Mutating a nanobody against a saposin B-type protein

The target is a saposin B-type domain-containing protein from Chitinophaga.

Target sequence, possibly a single domain: MEITFHILLHLKTMDGHENFGKFCMGHDREAAESIFHQLKGNSNVTDQCGLCLEFIEMHDNLPYNIRLMSCTLDQLAENVKIITKETFKRFAV

Starting nanobody, numbered sequentially along the chain: QVQLQESGGGLVQAGGSLRLSCAVSGISVSRLTFYWYRQAPGKQRELVAIIRRFGPPVYADSAKGRFTISRDNTKNTVYLQMDNLKPEDTAVYYCNANLQGVNYWGQGTQVTVSS

Folding the sequences together gives this model.
Amino acid sequence: MEITFHILLHLKTMDGHENFGKFCMGHDREAAESIFHQLKGNSNVTDQCGLCLEFIEMHDNLPYNIRLMSCTLDQLAENVKIITKETFKRFAV
Amino acid sequence: QVQLQESGGGLVQAGGSLRLSCAVSGISVSRLTFYWYRQAPGKQRELVAIIRRFGPPVYADSAKGRFTISRDNTKNTVYLQMDNLKPEDTAVYYCNANLQGVNYWGQGTQVTVSS
């Protein structure tokens, strides 16, 4: 059984929310959770959320734990910078 | 207080259908990620289906093509439609809701599929 962490980016469309991006956060729970907690946004995600980040703990191909955050476009830009910087600091390759 | 109440279980003949309900109080179902689990006698609890707030539902291999998870925001209820039931589907079915890492569980509803 392989446990992996992901952050998915969702945009609201006429047919609901669609995934438009994914960050692979690796296998380290503490590292992945630490990065997600640094992100800017609102954890009280409403139905009117246009842009949403979804933090997923995957066990093989099944999502087991999910957390959500809504953000603005400006916050998304800041969040991508945070994810990139923290991932690069921890990157083995 | 968030509370989950399952219903809709029962006895059904193989090939039949059941719809399980998970009625939610204390919070809108639109804010939650929902899981259906099942546990057969002598077996470990297994994941059956997930409905996320965003993105498509996900199904375990045993459920694909036969089961459908859905959400009704007006009734504040999550459903598991189970079609083409098999004796192997006999189990106690549990709904589980997740809100930002906090889990809420129902009490379970028995589903029995006779041959």
């Amino acid at each position: 059984m392989e446990i992996t962490f992901h952050i998915l980016l969702h945009l609201k469309t006429m047919d609901g929310h669609e995934n438009f991006g994914k960050f692979c956060m690796g296998h380290d729970r503490e590292a992945a959770e630490s990065i997600f907690h640094q992100l800017k946004g609102n954890s009280n995600v409403t139905d009117q959320c246009g842009l949403c980040l979804e933090f997923i703990e995957m066990h093989d191909n099944l999502p087991y734990n999910i957390r959500l955050m809504s953000c603005t476009l400006d916050q998304l830009a800041e969040n991508v910078k945070i994810i990139t910087k923290e991932t690069f600091k921890r990157f083995a390759v | 207080q968030v509370q989950l109440q399952e219903s809709g279980g029962g006895l059904v003949q193989a090939g039949g259908s059941l719809r399980l309900s998970c009625a939610v109080s204390g919070i809108s179902v639109s804010r939650l990620t929902f899981y259906w689990y099942r546990q057969a006698p002598g077996k470990q609890r297994e994941l059956v289906a997930i409905i996320r707030r965003f993105g498509p539902p996900v199904y375990a291999d045993s459920a694909k093509g036969r089961f459908t998870i859905s959400r009704d925001n007006t009734k504040n209820t999550v459903y598991l439609q189970m079609d083409n039931l098999k004796p192997e589907d006999t189990a106690v079915y549990y709904c589980n809701a997740n809100l930002q890492g906090v889990n809420y569980w129902g009490q379970g509803t028995q589903v029995t599929v006779s041959s």

Every structure and binding effect described here is a computational prediction, not a measurement.

Round 1. The nanobody's Ile50, in CDR2, rests against the target's Pro63. What does Ile50Val do?

Result: The mutation is predicted to improve binding and is carried forward. Valine still reaches Pro63, so the contacts do not explain the gain; the smaller side chain may simply fit more easily.

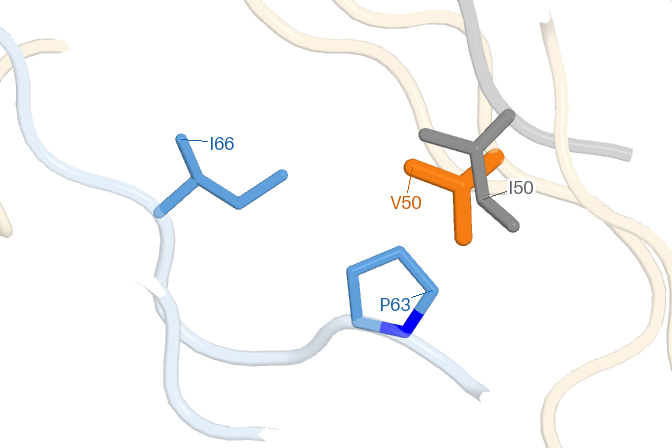
Ile50Val beside the target's Pro63 and Ile66, with the old side chain gray, the new one orange and target residues blue. Only one of the repeated predictions is pictured each time, with dashes for its possible hydrogen bonds; only those that persist from model to model count as bonds in the text.

Round 2. Tyr35, in CDR1, lies against the target's Tyr64. What happens with Tyr35Val?

Result: Predicted binding is about the same, and tyrosine stays. Valine makes no lasting contact with the target, which suggests that the ring contact is dispensable at this stage.

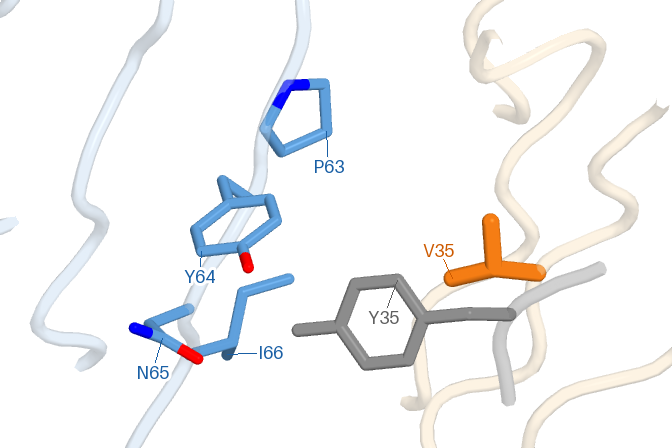
Tyr35Val with target residues Pro63, Tyr64, Asn65 and Ile66.

Round 3. Thr33 in CDR1 only grazes the target's Ile66, and Asn103 in CDR3 has no stable contact. How does Thr33Val/Asn103Gln fare?

Result: The pair is predicted to improve binding greatly, and both mutations join the best design so far. Val33 packs against Ile66, while Gln103 brushes the target's Asn65. The nanobody's Tyr37 and Ala60 also gain contacts with the target's Tyr64 and Leu62, respectively. Trading a hydroxyl for a methyl plausibly suits the nonpolar Ile66, but this round cannot separate the two mutations.

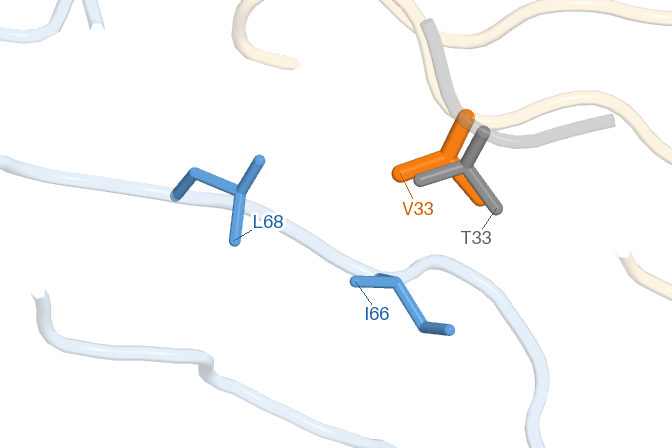
Thr33Val with target residues Ile66 and Leu68.

Round 4. Arg53, in CDR2, forms a salt bridge with the target's Asp47, hydrogen-bonds to its Val45 backbone and leans on its Val45 and Leu68. What follows from Arg53Ala?

Result: Binding is predicted to change little, so arginine remains. Alanine keeps only the Leu68 contact. However, the nanobody's Arg31 takes up a salt bridge with Asp47, and its Asn98 gains a hydrogen bond to the target's Asn65, which may offset the losses.

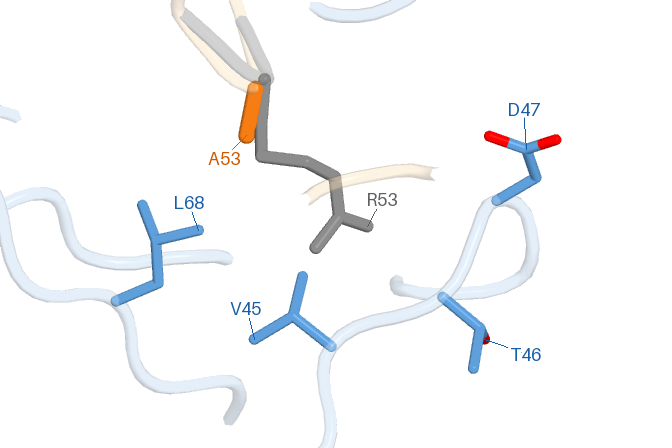
Arg53Ala with target residues Val45, Thr46, Asp47 and Leu68.

Round 5. In CDR2, Arg52 makes a salt bridge with the target's Glu54 and touches its Ile66, while Tyr59 just skims its Leu62. What is the effect of Arg52Tyr/Tyr59Arg?

Result: This pair is predicted to impair binding severely and is dropped. No reliable bound arrangement emerges, so new contacts cannot be described. Losing the charge opposite Glu54 is a plausible cause, though either mutation could contribute.

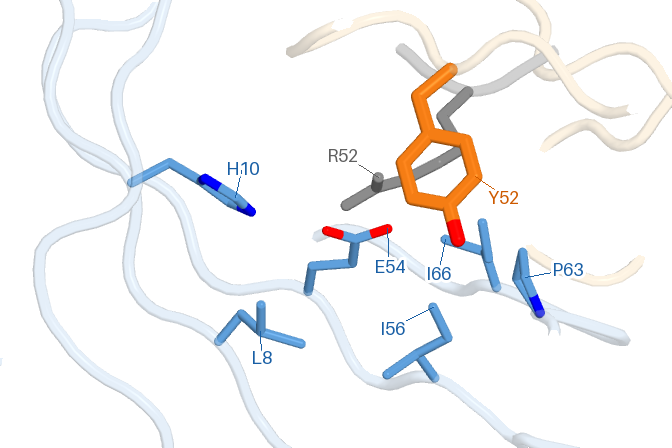
Arg52Tyr with nearby target residues including Glu54 and Ile66.

Round 6. In the best design so far, Tyr35 both contacts the target's Tyr64 and hydrogen-bonds to the backbone of its Asn65 and Ile66. What about Tyr35Gly?

Result: Glycine is predicted to impair binding, and tyrosine is kept. Gly35 has no persistent target contact, but neither did the tolerated valine. Glycine may loosen the nanobody's strand where valine supports it, or the tyrosine may matter more since round 3.

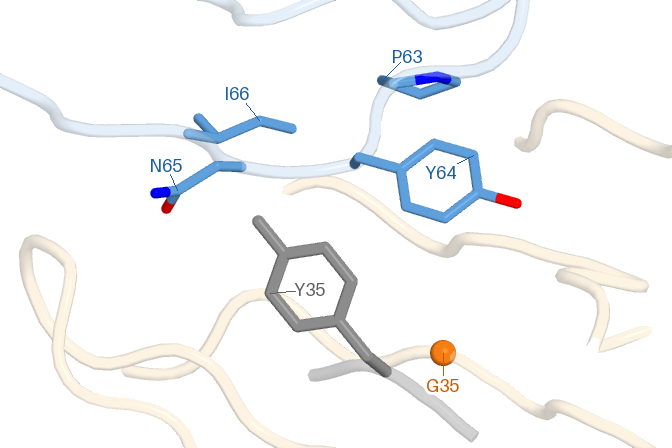
Tyr35Gly with target residues Pro63, Tyr64, Asn65 and Ile66.

Round 7. Phe54, in CDR2, nestles among the target's His10, His17, Val45, Cys52 and Leu68. How does the design respond to Phe54Lys?

Result: The mutation is predicted to impair binding sharply and is discarded. The complex cannot be modelled with confidence. A flexible, charged chain is probably a poor substitute for a flat ring among these histidines and nonpolar residues.

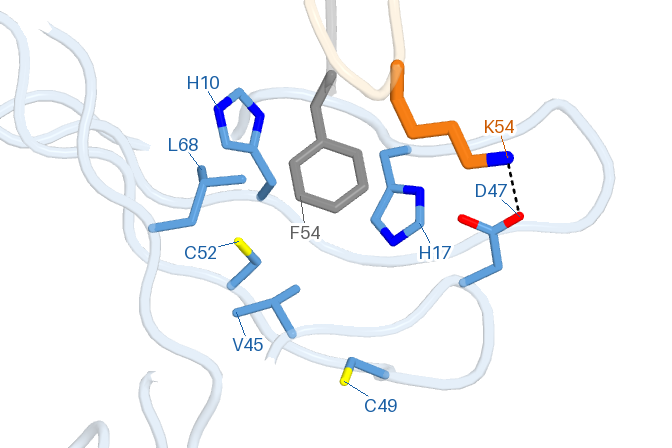
Phe54Lys with target residues including His10, His17, Val45, Cys52 and Leu68.

Round 8. Arg53 lies against the target's Val45 and Leu68 and pairs with its Asp47. What does Arg53Phe bring?

Result: It is predicted to impair binding, so Arg53 stays. The ring touches the target's Val45, Thr46, Asp47 and Leu68 but makes neither the salt bridge nor the hydrogen bond. The nanobody's Phe54 also loses Val45, and its Tyr35 loses Tyr64. Since alanine was tolerated, the cost more likely comes from awkward bulk than from lost charge alone.

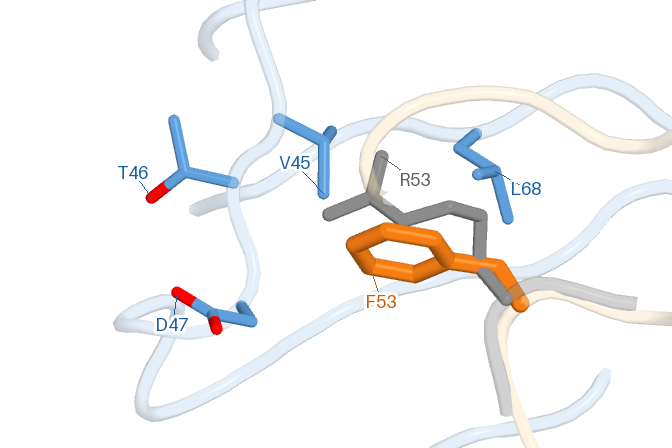
Arg53Phe with target residues Val45, Thr46, Asp47 and Leu68.

Round 9. Consider Phe54 again, surrounded by the target's His10, His17, Val45, Cys52 and Leu68. Where does Phe54Leu lead?

Result: Leucine is predicted to impair binding, though less than lysine, and is not kept. It retains those contacts except for Val45. Nonpolar character seems to go part of the way here, with the larger aromatic ring filling the site better.

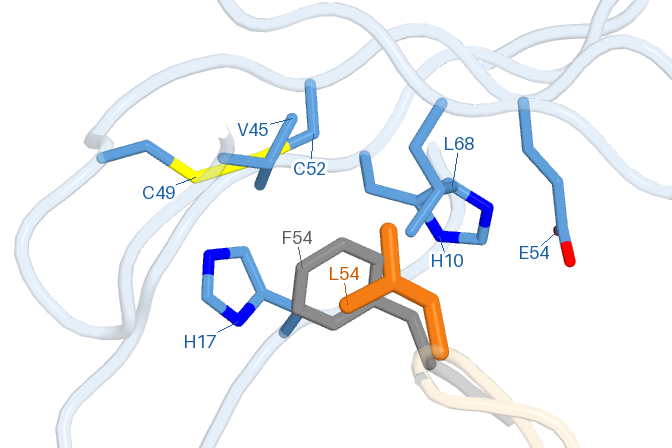
Phe54Leu with target residues including His10, His17, Val45, Cys52 and Leu68.

Round 10. Arg52 meets the target's Glu54 and Ile66, and Gln103 lightly touches its Asn65. What comes of Arg52Ile/Gln103Asn?

Result: Together they are predicted to impair binding greatly, and neither is retained. Ile52 still contacts Ile66 but cannot form the salt bridge, and Asn103 has no lasting contact. The lost charge pair is the likelier cause, although this round alone cannot establish that.

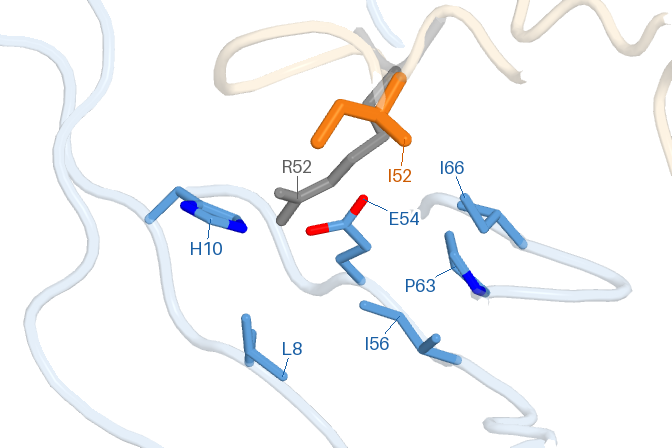
Arg52Ile with nearby target residues including Glu54 and Ile66.

Round 11. Arg53 engages the target's Val45, Asp47 and Leu68. How does Arg53His compare?

Result: Histidine is predicted to impair binding and is set aside. It touches Asp47 and Leu68 without the salt bridge or the bond to Val45, and the nanobody's Phe54 again loses Val45. As with phenylalanine, a ring here may disturb its neighbour.

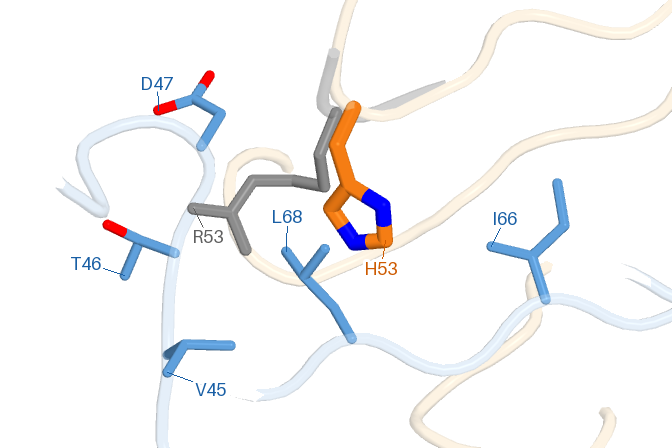
Arg53His with target residues including Val45, Asp47 and Leu68.

Round 12. Starting from those same arginine contacts with the target's Val45, Asp47 and Leu68, what does Arg53Pro do?

Result: Proline is predicted to impair binding, leaving arginine in place. It sits against the target's Thr46 and Leu68 and makes neither polar interaction. Alanine lacked them too, so proline's constraint on the CDR2 backbone, or the absence of compensation from the nanobody's Arg31, may explain the difference.

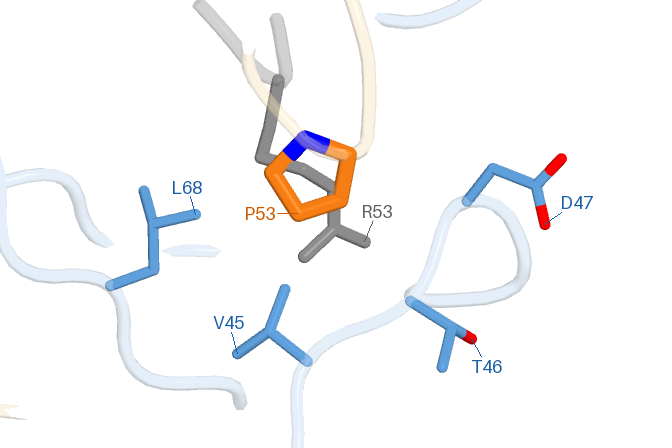
Arg53Pro with target residues Val45, Thr46, Asp47 and Leu68.

Round 13. Asn98, in CDR3, hydrogen-bonds to the backbone of the target's Ile66. What happens with Asn98Trp?

Result: The mutation is predicted to impair binding heavily and is rejected. Tryptophan lies against the target's Asn65 without that bond, and the nanobody's Gln100 loses a hydrogen bond to the target's Ser43. A small polar side chain probably suits this close approach to the backbone better than a bulky ring.

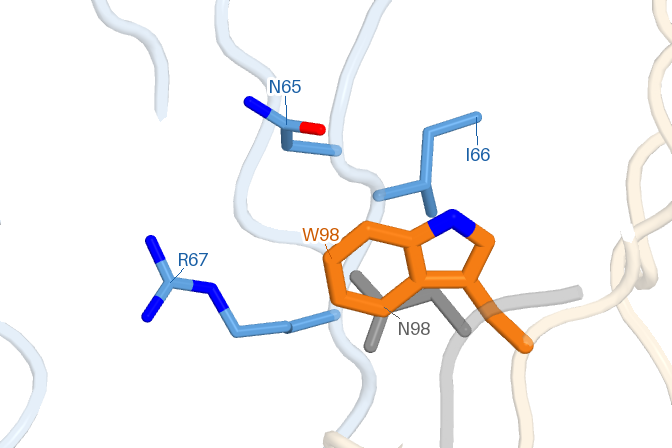
Asn98Trp with target residues Asn65, Ile66 and Arg67.

Round 14. Arg52 pairs with the target's Glu54 and touches its Ile66. What does Arg52Ile do by itself?

Result: Alone, it is predicted to impair binding greatly, so Arg52 is kept. The Ile66 contact survives, but the salt bridge goes, as do the nanobody's Phe54 and Ala60 contacts with the target's Val45 and Leu62. This mutation is enough to account for round 10, and every replacement tried here fits a need for positive charge opposite Glu54.

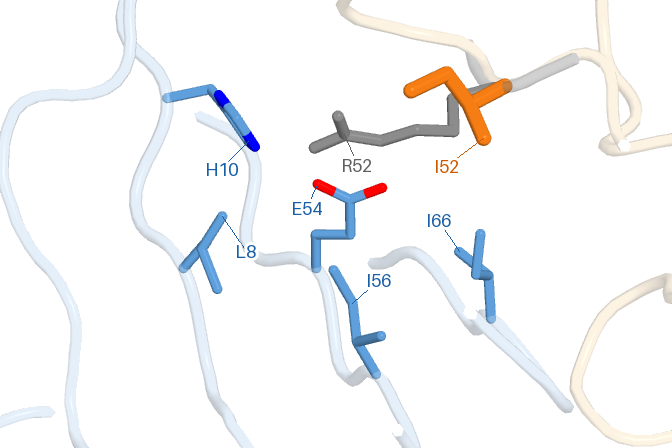
Arg52Ile with target residues Leu8, His10, Glu54, Ile56 and Ile66.

Round 15. Gln103 makes only glancing contact with the target's Asn65. And what does Gln103Asn do by itself?

Result: Predicted binding is essentially unchanged, and glutamine stays. Asparagine has no stable target contact. Because this reverses half of round 3 without evident cost, Thr33Val probably supplied most of that gain.

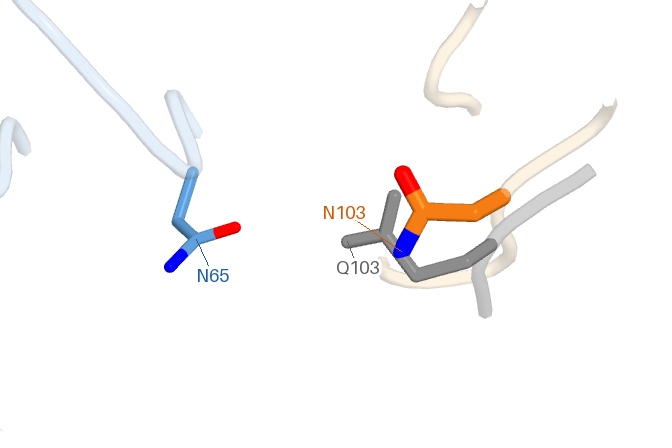
Gln103Asn with the target's Asn65.

Round 16. Gly101, in CDR3, scarcely reaches the target's Arg67. How does Gly101Val fare?

Result: Valine is predicted to improve binding and is carried forward. It packs against Arg67, whose long side chain offers nonpolar surface despite its charged tip. Nearby, the nanobody's Gln100 trades a hydrogen bond to the target's Ser43 for one to its Leu68 backbone. The added packing, and perhaps a stiffer loop, likely account for the gain.

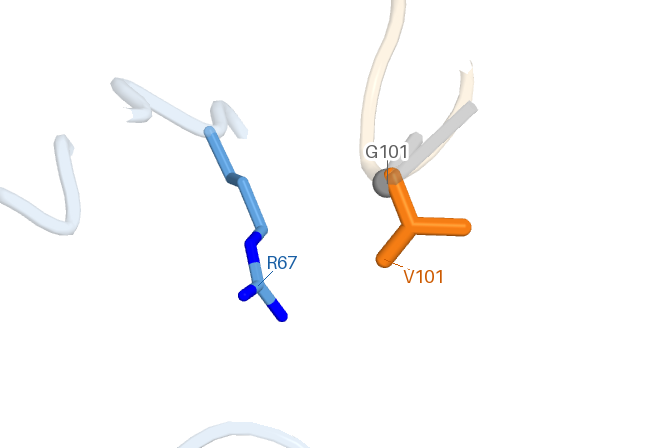
Gly101Val with the target's Arg67.

The best design overall carries Thr33Val/Ile50Val/Gly101Val/Asn103Gln. Its interface is modelled with confidence, and it is predicted to bind far better than the starting nanobody.

Final sequence: QVQLQESGGGLVQAGGSLRLSCAVSGISVSRLVFYWYRQAPGKQRELVAVIRRFGPPVYADSAKGRFTISRDNTKNTVYLQMDNLKPEDTAVYYCNANLQVVQYWGQGTQVTVSS

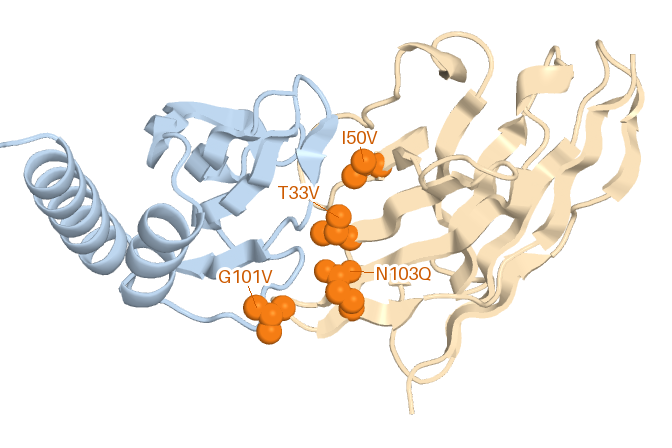
The whole final complex, with the target pale blue, the nanobody pale orange and the mutated side chains as orange spheres.

What, then, does this target want from a binder? The predictions favor arginine at nanobody position 52 opposite the target's Glu54, phenylalanine at 54 in the site lined by the target's His10, His17, Val45, Cys52 and Leu68, and a small hydrogen-bonding side chain at 98 against the target's Ile66 backbone. They also favor compact, nonpolar valines at 33, 50 and 101, facing the target's Ile66, Pro63 and Arg67, respectively.

There is some latitude elsewhere: nanobody position 53 accepts arginine or alanine, 103 accepts glutamine or asparagine, and Tyr35 tolerated valine in an early design. The predictions argue against removing the charge at 52, placing lysine or leucine at 54, putting a ring or proline at 53, using glycine at 35 and crowding 98 with tryptophan.